The starting design was a 65-residue helical minibinder aimed at a shark avidin, a member of a family known for binding biotin.

Target sequence: MQPAVWYLALVLSTAAISIDASTAHSKPTISGCWENELGSVLAIDVDGAGQVNGRYRSKVAEGRSGAEGSVVGSYQSGNLPTFGFVVKWASPGTTEAISVWTGQYFMLNDKEVLDTMWLLRNNVRTESMNWDATRVGMDIFYRREGTCPI

Starting binder sequence: MKVLTREDLRDLAIEAMNEYLESLDEEEREEIEDDPVTYEHVLLQVYQPVDEEYERRMREARRRQ

Here is the predicted structure of the unmutated complex.
């Protein structure tokens, strides 16, 4: 009796069956307009080389200057792409800090989401302050249909 | 319980932010309020507890059907 032989043969047979991911996911869909639950907007385009380009604009609260910047990053194609990007802030007083996002695309309850974590790295004047200079958090983007406001 | 819009959630987050800022000394508060990038990121940090509480309440309401 060789149940392991049967299992290996079945696994090898099913492993020979593959889906052509490039055809099924020729646009894995992180390009477009995205909005988080605070109303901030991420507009990105992913090119054929796996590069992410775009813009980020925070929703402006009454009486406050908003945060705005350009987006540069990379993605890994697939059914559920992973990605990472840097936001270079253009808002006055923010040119010494940098932010990064990393995350993954999902289809959740018929909604497209980008589930992310981010780091905001502040500029510090001495290395002794280095280990307190980074904030971390989460950010969830939902696809926004129609014309992107940025 | 009312259905919350995105604008309602942002308003709740701003309320939580204001409470958080009041708990800080003036120097810490100014570092956040004077820099729109820092302000937005801290708002994202305080927002998550508000959003999680909202989602928890919505899940409980659906389970009681």
């Amino acid at each position: 009796m060789q149940p392991a032989v049967w299992y290996l043969a079945l696994v090898l047979s099913t492993a020979a069956i593959s889906i052509d991911a490039s055809t099924a996911h020729s646009k894995p869909t992180i390009s477009g307009c995205w909005e988080n639950e605070l109303g901030s907007v991420l507009a990105i385009d992913v090119d054929g080389a796996g590069q992410v380009n775009g813009r980020y604009r925070s929703k402006v609260a009454e009486g406050r200057s908003g945060a705005e910047g350009s987006v540069v990053g990379s993605y890994q194609s697939g059914n559920l792409p992973t990605f990472g990007f840097v936001v270079k802030w253009a808002s006055p007083g923010t040119t010494e800090a940098i932010s990064v996002w990393t995350g993954q695309y999902f289809m959740l309850n018929d909604k497209e989401v980008l589930d992310t974590m981010w780091l905001l790295r502040n500029n510090v004047r001495t290395e002794s302050m280095n280990w307190d200079a980074t904030r971390v958090g989460m950010d969830i983007f939902y696809r926004r249909e129609g014309t992107c406001p940025i | 319980m009312k259905v919350l819009t995105r604008e309602d959630l942002r308003d709740l987050a701003i309320e939580a932010m204001n409470e958080y800022l009041e708990s800080l000394d003036e120097e810490e508060r100014e570092e956040i309020e004077d820099d729109p990038v820092t302000y937005e990121h801290v708002l994202l940090q305080v927002y998550q507890p508000v959003d999680e509480e909202y989602e928890r309440r919505m899940r409980e309401a659906r389970r009681r059907q």

Nothing was tested at the bench: the structures and all effects on binding are computed predictions.

The binder's third helix lay across avidin's strands and neighbouring loops. Its V37, H41 and L44 met a hydrophobic patch formed by the target's W89, W118 and L120, while its E40, H41 and Q45 made hydrogen bonds. From the first helix, R6 and R10 reached the target loop carrying E37 and L38. Each design below was built on the best one so far, called the reference, and compared with it.

The first substitution was L12I, at a first-helix leucine with no lasting contact with avidin. Following L12I, predicted binding was greatly enhanced, and this design became the reference. The isoleucine made no steady contact either, although the binder's R10 gained a hydrogen bond to the backbone of avidin's E37 and left its K59. The branched side chain may have adjusted how the helices sit together, but the contacts hardly explain so large a gain.

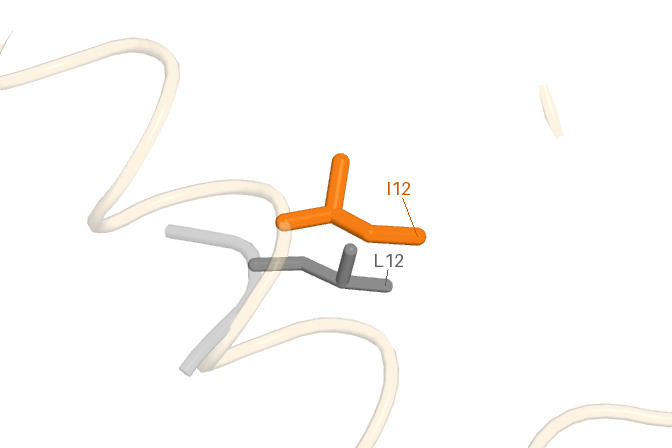
L12I, with no target residue near enough to draw; close-ups show the old side chain in gray, the new one in orange and target residues in blue. Here and below, any dashes link polar atoms that lie close in one sampled model; the discussion ignores those that don't recur across predictions.

E40F replaced a third-helix glutamate that hydrogen-bonded to avidin's S40 and Y56 and lay against its L38 and S58. Basically, E40F pushed modelled binding sharply downward. The ring reached the target's V60 and W89 but made neither hydrogen bond. Extra hydrophobic contact was apparently poor compensation for leaving two hydroxyls without their partner.

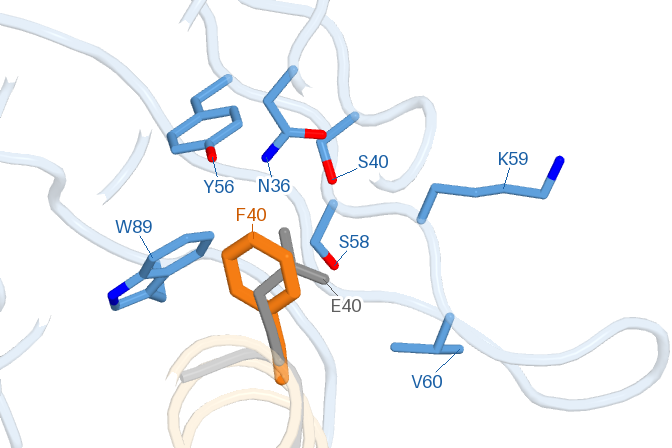
E40F among avidin's S40, Y56, S58, V60 and W89.

Y47T shortened a residue farther along that helix, where the tyrosine rested on avidin's E37 and L38. In the prediction, the change seemed to hurt a great deal. Threonine still touched L38 and hydrogen-bonded to E37, while the binder's R10 lost its bond to that glutamate's backbone. A small side chain probably cannot cover this loop as a broad ring does.

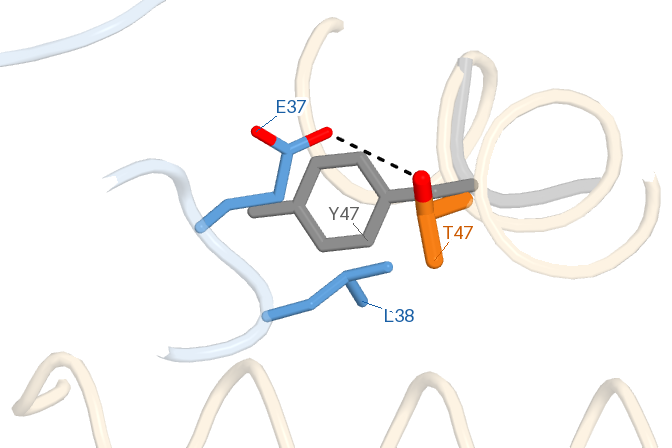
Y47T beside avidin's E37 and L38.

The next design paired E33K with E40Q. In the second helix, E33 had bonded through its backbone to avidin's R64, while E40 held the target's S40 and Y56. With both in place, the target was predicted to be engaged less well than by the reference. K33 made no steady contact, and Q40 kept the bond to Y56 but not to S40. Either loss could be responsible, as could the shift toward positive charge near R64.

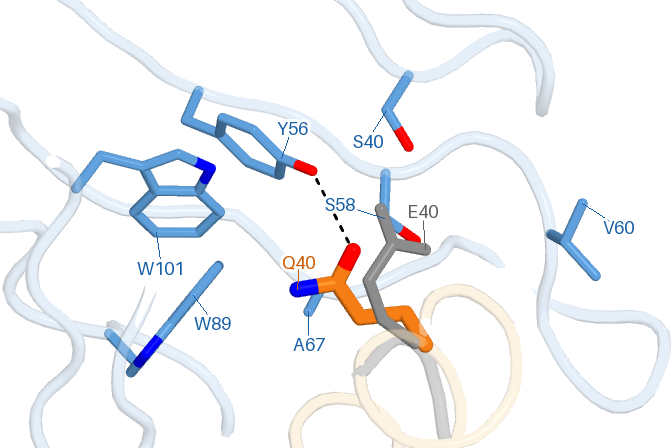
E40Q with avidin's S40, Y56 and S58.

D35G and L43F also came together. D35, in the loop before the third helix, only grazed avidin's T94, and L43 leaned on its L38. Should the binder carry both, its affinity was expected to fall steeply. G35 had no lasting contact, while F43 kept L38 and added the target's V60. A floppier loop or an oversized ring might be the cause; this design could not separate them.

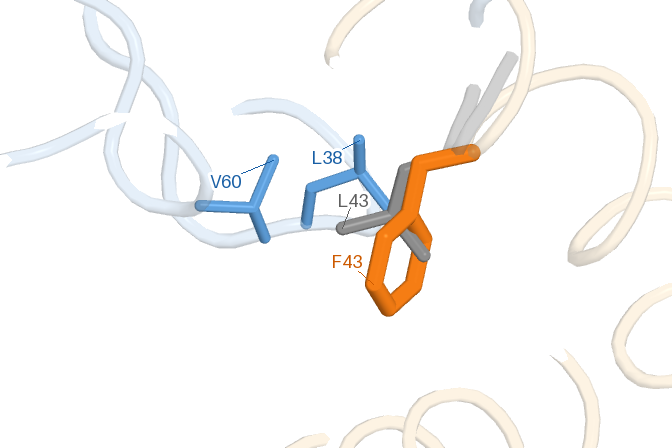
L43F near avidin's L38 and V60, with the old binder laid onto the new pose.

T38N altered a third-helix threonine that brushed avidin's L120, N122 and R135. Following T38N, computed binding was enhanced, and the design became the reference, now carrying L12I and T38N. Asparagine only skimmed L120 and N122, and the binder's P36 lost contact with the target's T94. No new interaction accounted for the gain, though a small neutral amide may suit this rim position.

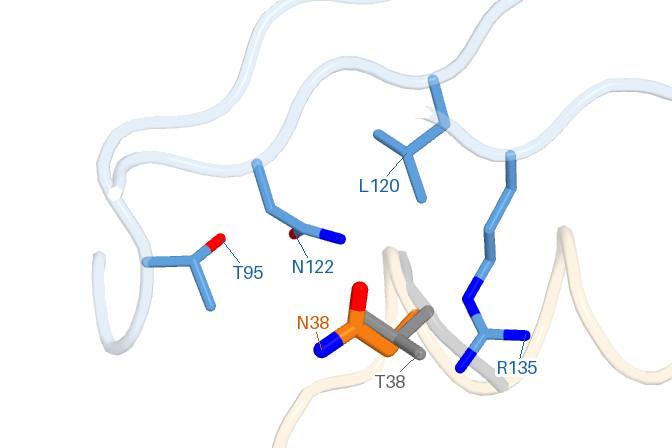
T38N near avidin's L120, N122 and R135.

H41T changed the histidine that nestled against avidin's W89, W118 and L120 and hydrogen-bonded to its S99. Basically, H41T drove predicted binding far downward. The binder could no longer be placed reliably, so there were no new contacts to read. Histidine offers both a flat ring for the tryptophans and a polar nitrogen for the serine, and threonine is probably too short to serve either.

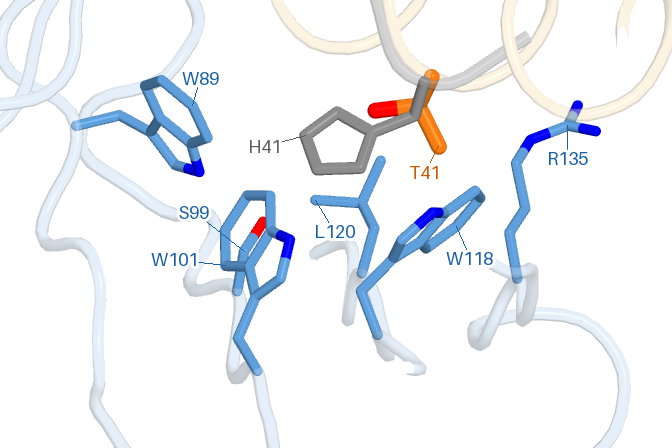
H41T with avidin's W89, S99, W118 and L120.

R10S removed a first-helix arginine that, in this reference, formed a salt bridge with avidin's E35, bonded to the backbone of its E37 and lay along E37 and L38. The change seemed to hurt badly in the model. Serine kept no steady contact at all, presumably lacking the reach and the charge to hold this acidic stretch.

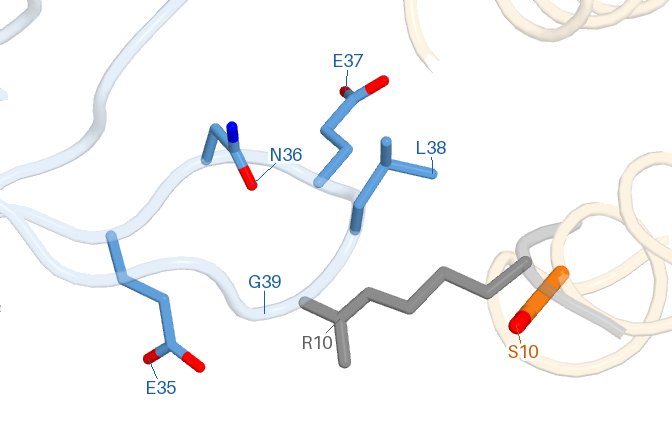
R10S opposite avidin's E35, E37 and L38.

Y47F took just the hydroxyl off the ring lying on avidin's E37 and L38. With Y47F in place, the target was engaged less well than by the reference, according to the prediction. Phenylalanine kept both contacts, so these do not explain the drop. Alongside the larger loss with threonine, the result suggests that the ring does much of the work and that a polar tip helps near the glutamate.

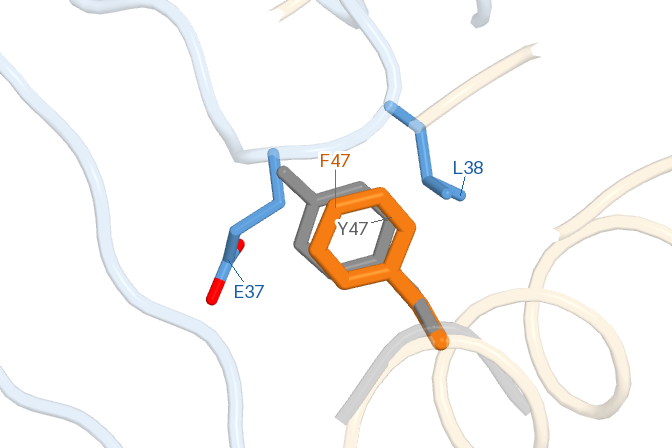
Y47F against avidin's E37 and L38, with the old binder laid onto the new pose.

E40T put a shorter polar residue in place of the glutamate bonded to avidin's S40 and Y56. Should the binder carry E40T, its affinity was predicted to fall a long way. Threonine bonded to the target's S58 instead, and the binder shifted on the surface. Polarity alone did not appear to be enough without the length to reach the original partners.

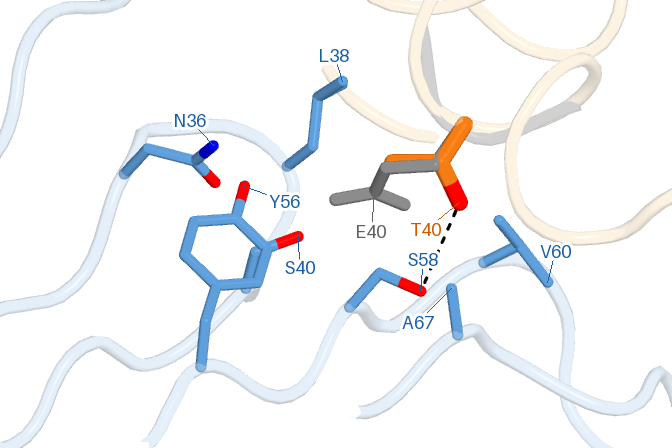
E40T among avidin's S40, Y56 and S58.

D35L replaced the loop aspartate, which by now touched avidin's T94 and T95 and hydrogen-bonded to the latter. Following D35L, modelled binding was greatly reduced. Leucine kept only a nonbonding touch on T95, and the binder's R10 lost its bonds to the target's E35 and E37. The aspartate may secure the start of the third helix, a job that small polar residues often do well.

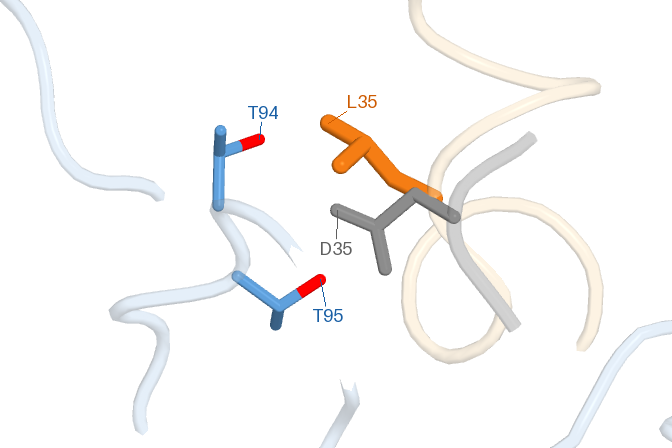
D35L beside avidin's T94 and T95.

R10K and H41Y were tried as a pair, changing the arginine that held avidin's E35 and E37 and the histidine against its W89, W118, L120 and S99. Together they pushed computed binding steeply downward. Lysine bonded to the backbone of the target's L38 but made no salt bridge. Tyrosine kept the histidine's partners and added a hydrogen bond to avidin's W101. The lost arginine bonds, the larger ring or both may have outweighed that addition.

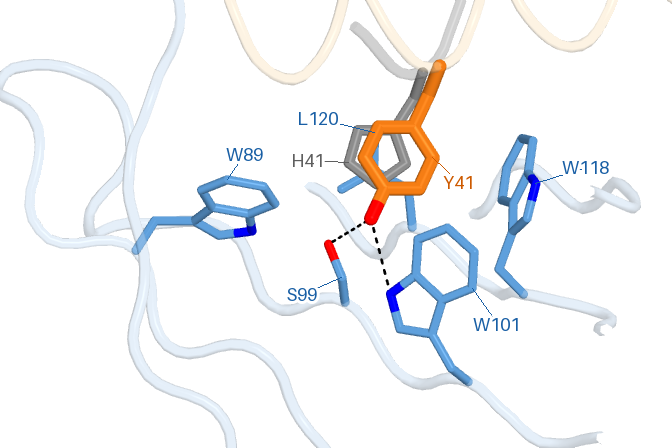
H41Y with avidin's W89, S99, W101, W118 and L120.

N38E put a charge where asparagine had lightly touched avidin's L120 and N122. The change seemed to do considerable harm to predicted binding. Glutamate gained a hydrogen bond to N122 and a salt bridge with the target's R135, but across the interface the binder's R10 lost its bonds to avidin's E35 and E37. An attractive local pairing may have come at the expense of a more valuable one.

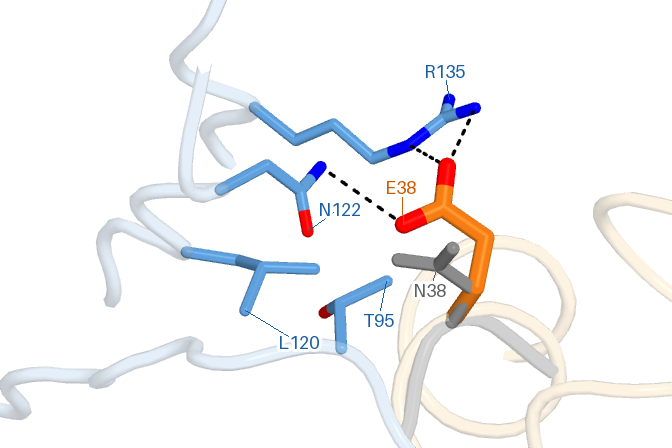
N38E near avidin's L120, N122 and R135.

H41V offered a purely hydrophobic side chain in place of the histidine that met avidin's tryptophans and S99. With H41V in place, the target was engaged far less well in the model than by the reference. As with threonine, no trustworthy binding position emerged. Polar or not, a short branched residue apparently leaves this pocket underfilled.

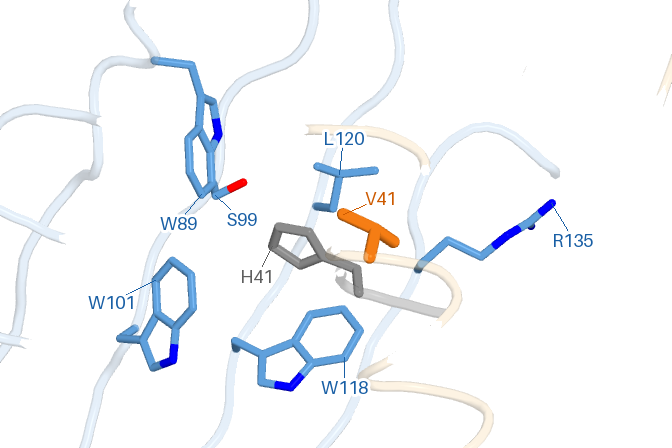
H41V with avidin's W89, S99, W118 and L120.

R6G was combined with E40Y. In the first helix, R6 had rested on avidin's E37 and Y142, and E40 was bonded to its S40 and Y56. Should the binder carry this pair, its affinity was expected to drop sharply. Glycine lost the arginine's contacts. Tyrosine hydrogen-bonded to the target's N36, S40 and Y56, yet the binder shifted and its R10 let go of avidin's E35 and E37. The ring's bulk may have displaced it, though R6G could equally be to blame.

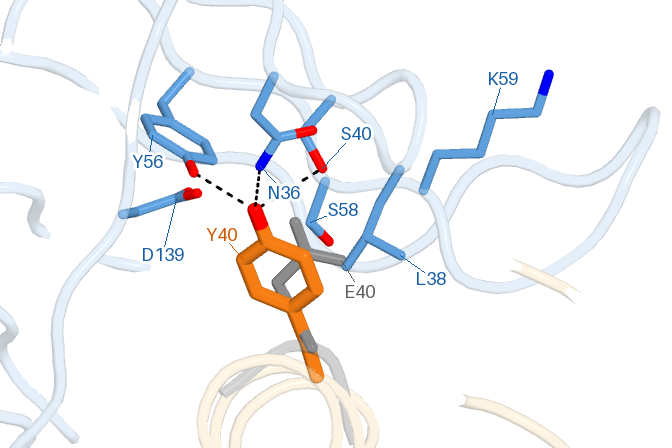
E40Y among avidin's N36, S40, Y56 and S58.

V46I and D51K changed two third-helix residues with no steady target contact in the reference, although D51 had sat near the like-charged E37 of avidin in the starting design. Following the two substitutions, predicted binding was enhanced, and both joined the reference. I46 stayed off the target, while K51 formed a salt bridge with E37. The charge reversal is the more obvious explanation, but neither substitution was tested alone.

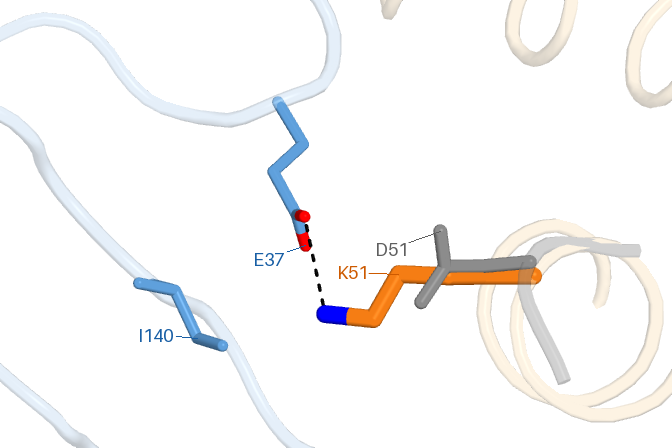
D51K near avidin's E37 and I140.

D25P placed a proline in a binder loop where the aspartate had no lasting contact with avidin. Basically, D25P moved computed binding nowhere, and the reference was kept. The proline also stayed clear of the target, and the loop seemed to tolerate its stiffness.

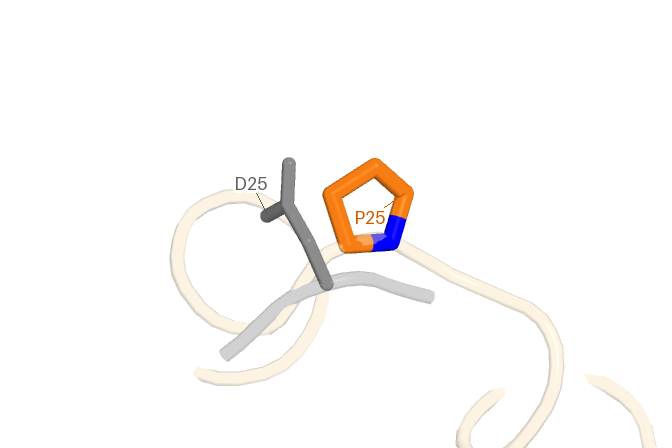
D25P, with no target residue close enough to draw.

H41W enlarged the ring that lay against avidin's W89, W118 and L120 and bonded to its S99. The change seemed to hurt modelled binding severely. Tryptophan kept the hydrophobic contacts and reached the target's W101, but made no hydrogen bond to S99, and the binder's V37 came off avidin's T94. Taken with the other replacements here, this suggests that the pocket prefers histidine's particular size and polarity.

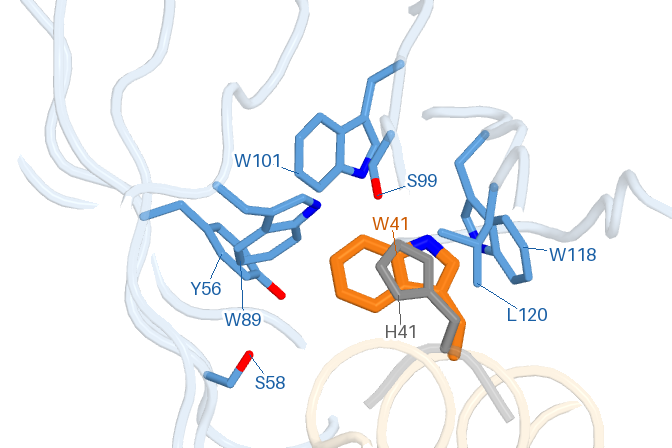
H41W among avidin's W89, S99, W101, W118 and L120.

T5S trimmed a threonine just before the first helix that made no steady target contact. With T5S in place, the target was predicted to be engaged about as well as by the reference, which was retained. Serine likewise stayed out of the interface, so the missing methyl group probably mattered little.

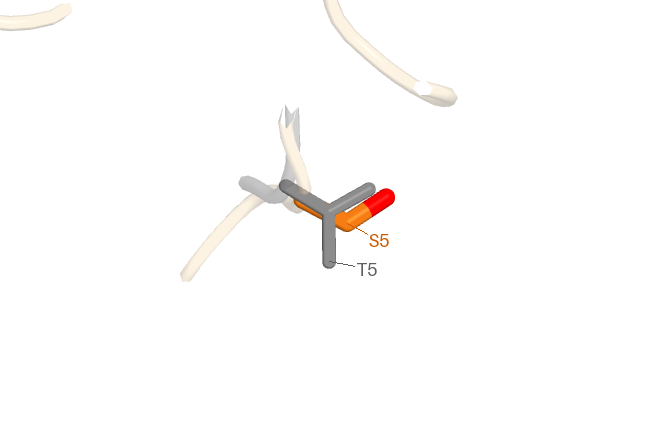
T5S, with no target residue within drawing range.

The best design overall carried L12I, T38N, V46I and D51K. It was predicted to bind far better than the starting design, with a confidently modelled interface.

Final binder sequence: MKVLTREDLRDIAIEAMNEYLESLDEEEREEIEDDPVNYEHVLLQIYQPVKEEYERRMREARRRQ

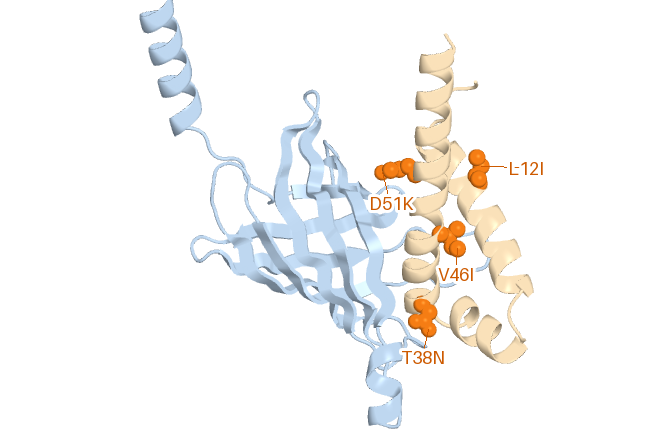
The whole final complex, with avidin in pale blue, the binder in pale orange and side chains that differ from the start as orange spheres.

For this target, the predictions favor a helix anchored by histidine at binder position 41, against avidin's W89, W118 and L120 and bonded to its S99, and by glutamate at 40, reaching its S40 and Y56. The binder's V37, L43 and L44 supply the surrounding hydrophobic contact and its Q45 bonds to avidin's R135 and V136, though none of these four was varied alone. Along the target's acidic E35 to L38 stretch, the models prefer arginine at binder position 10, tyrosine at 47 and probably lysine at 51. They also favor aspartate at 35, a neutral asparagine at 38 and, away from the interface, isoleucine at 12.

The predictions argue against shrinking or enlarging the residues at 40 and 41, shortening those at 10 and 47, making 35 hydrophobic or placing an acid at 38. Several designs gained contacts and still fared much worse in the model, so a new bond is best judged by what the rest of the interface gives up for it.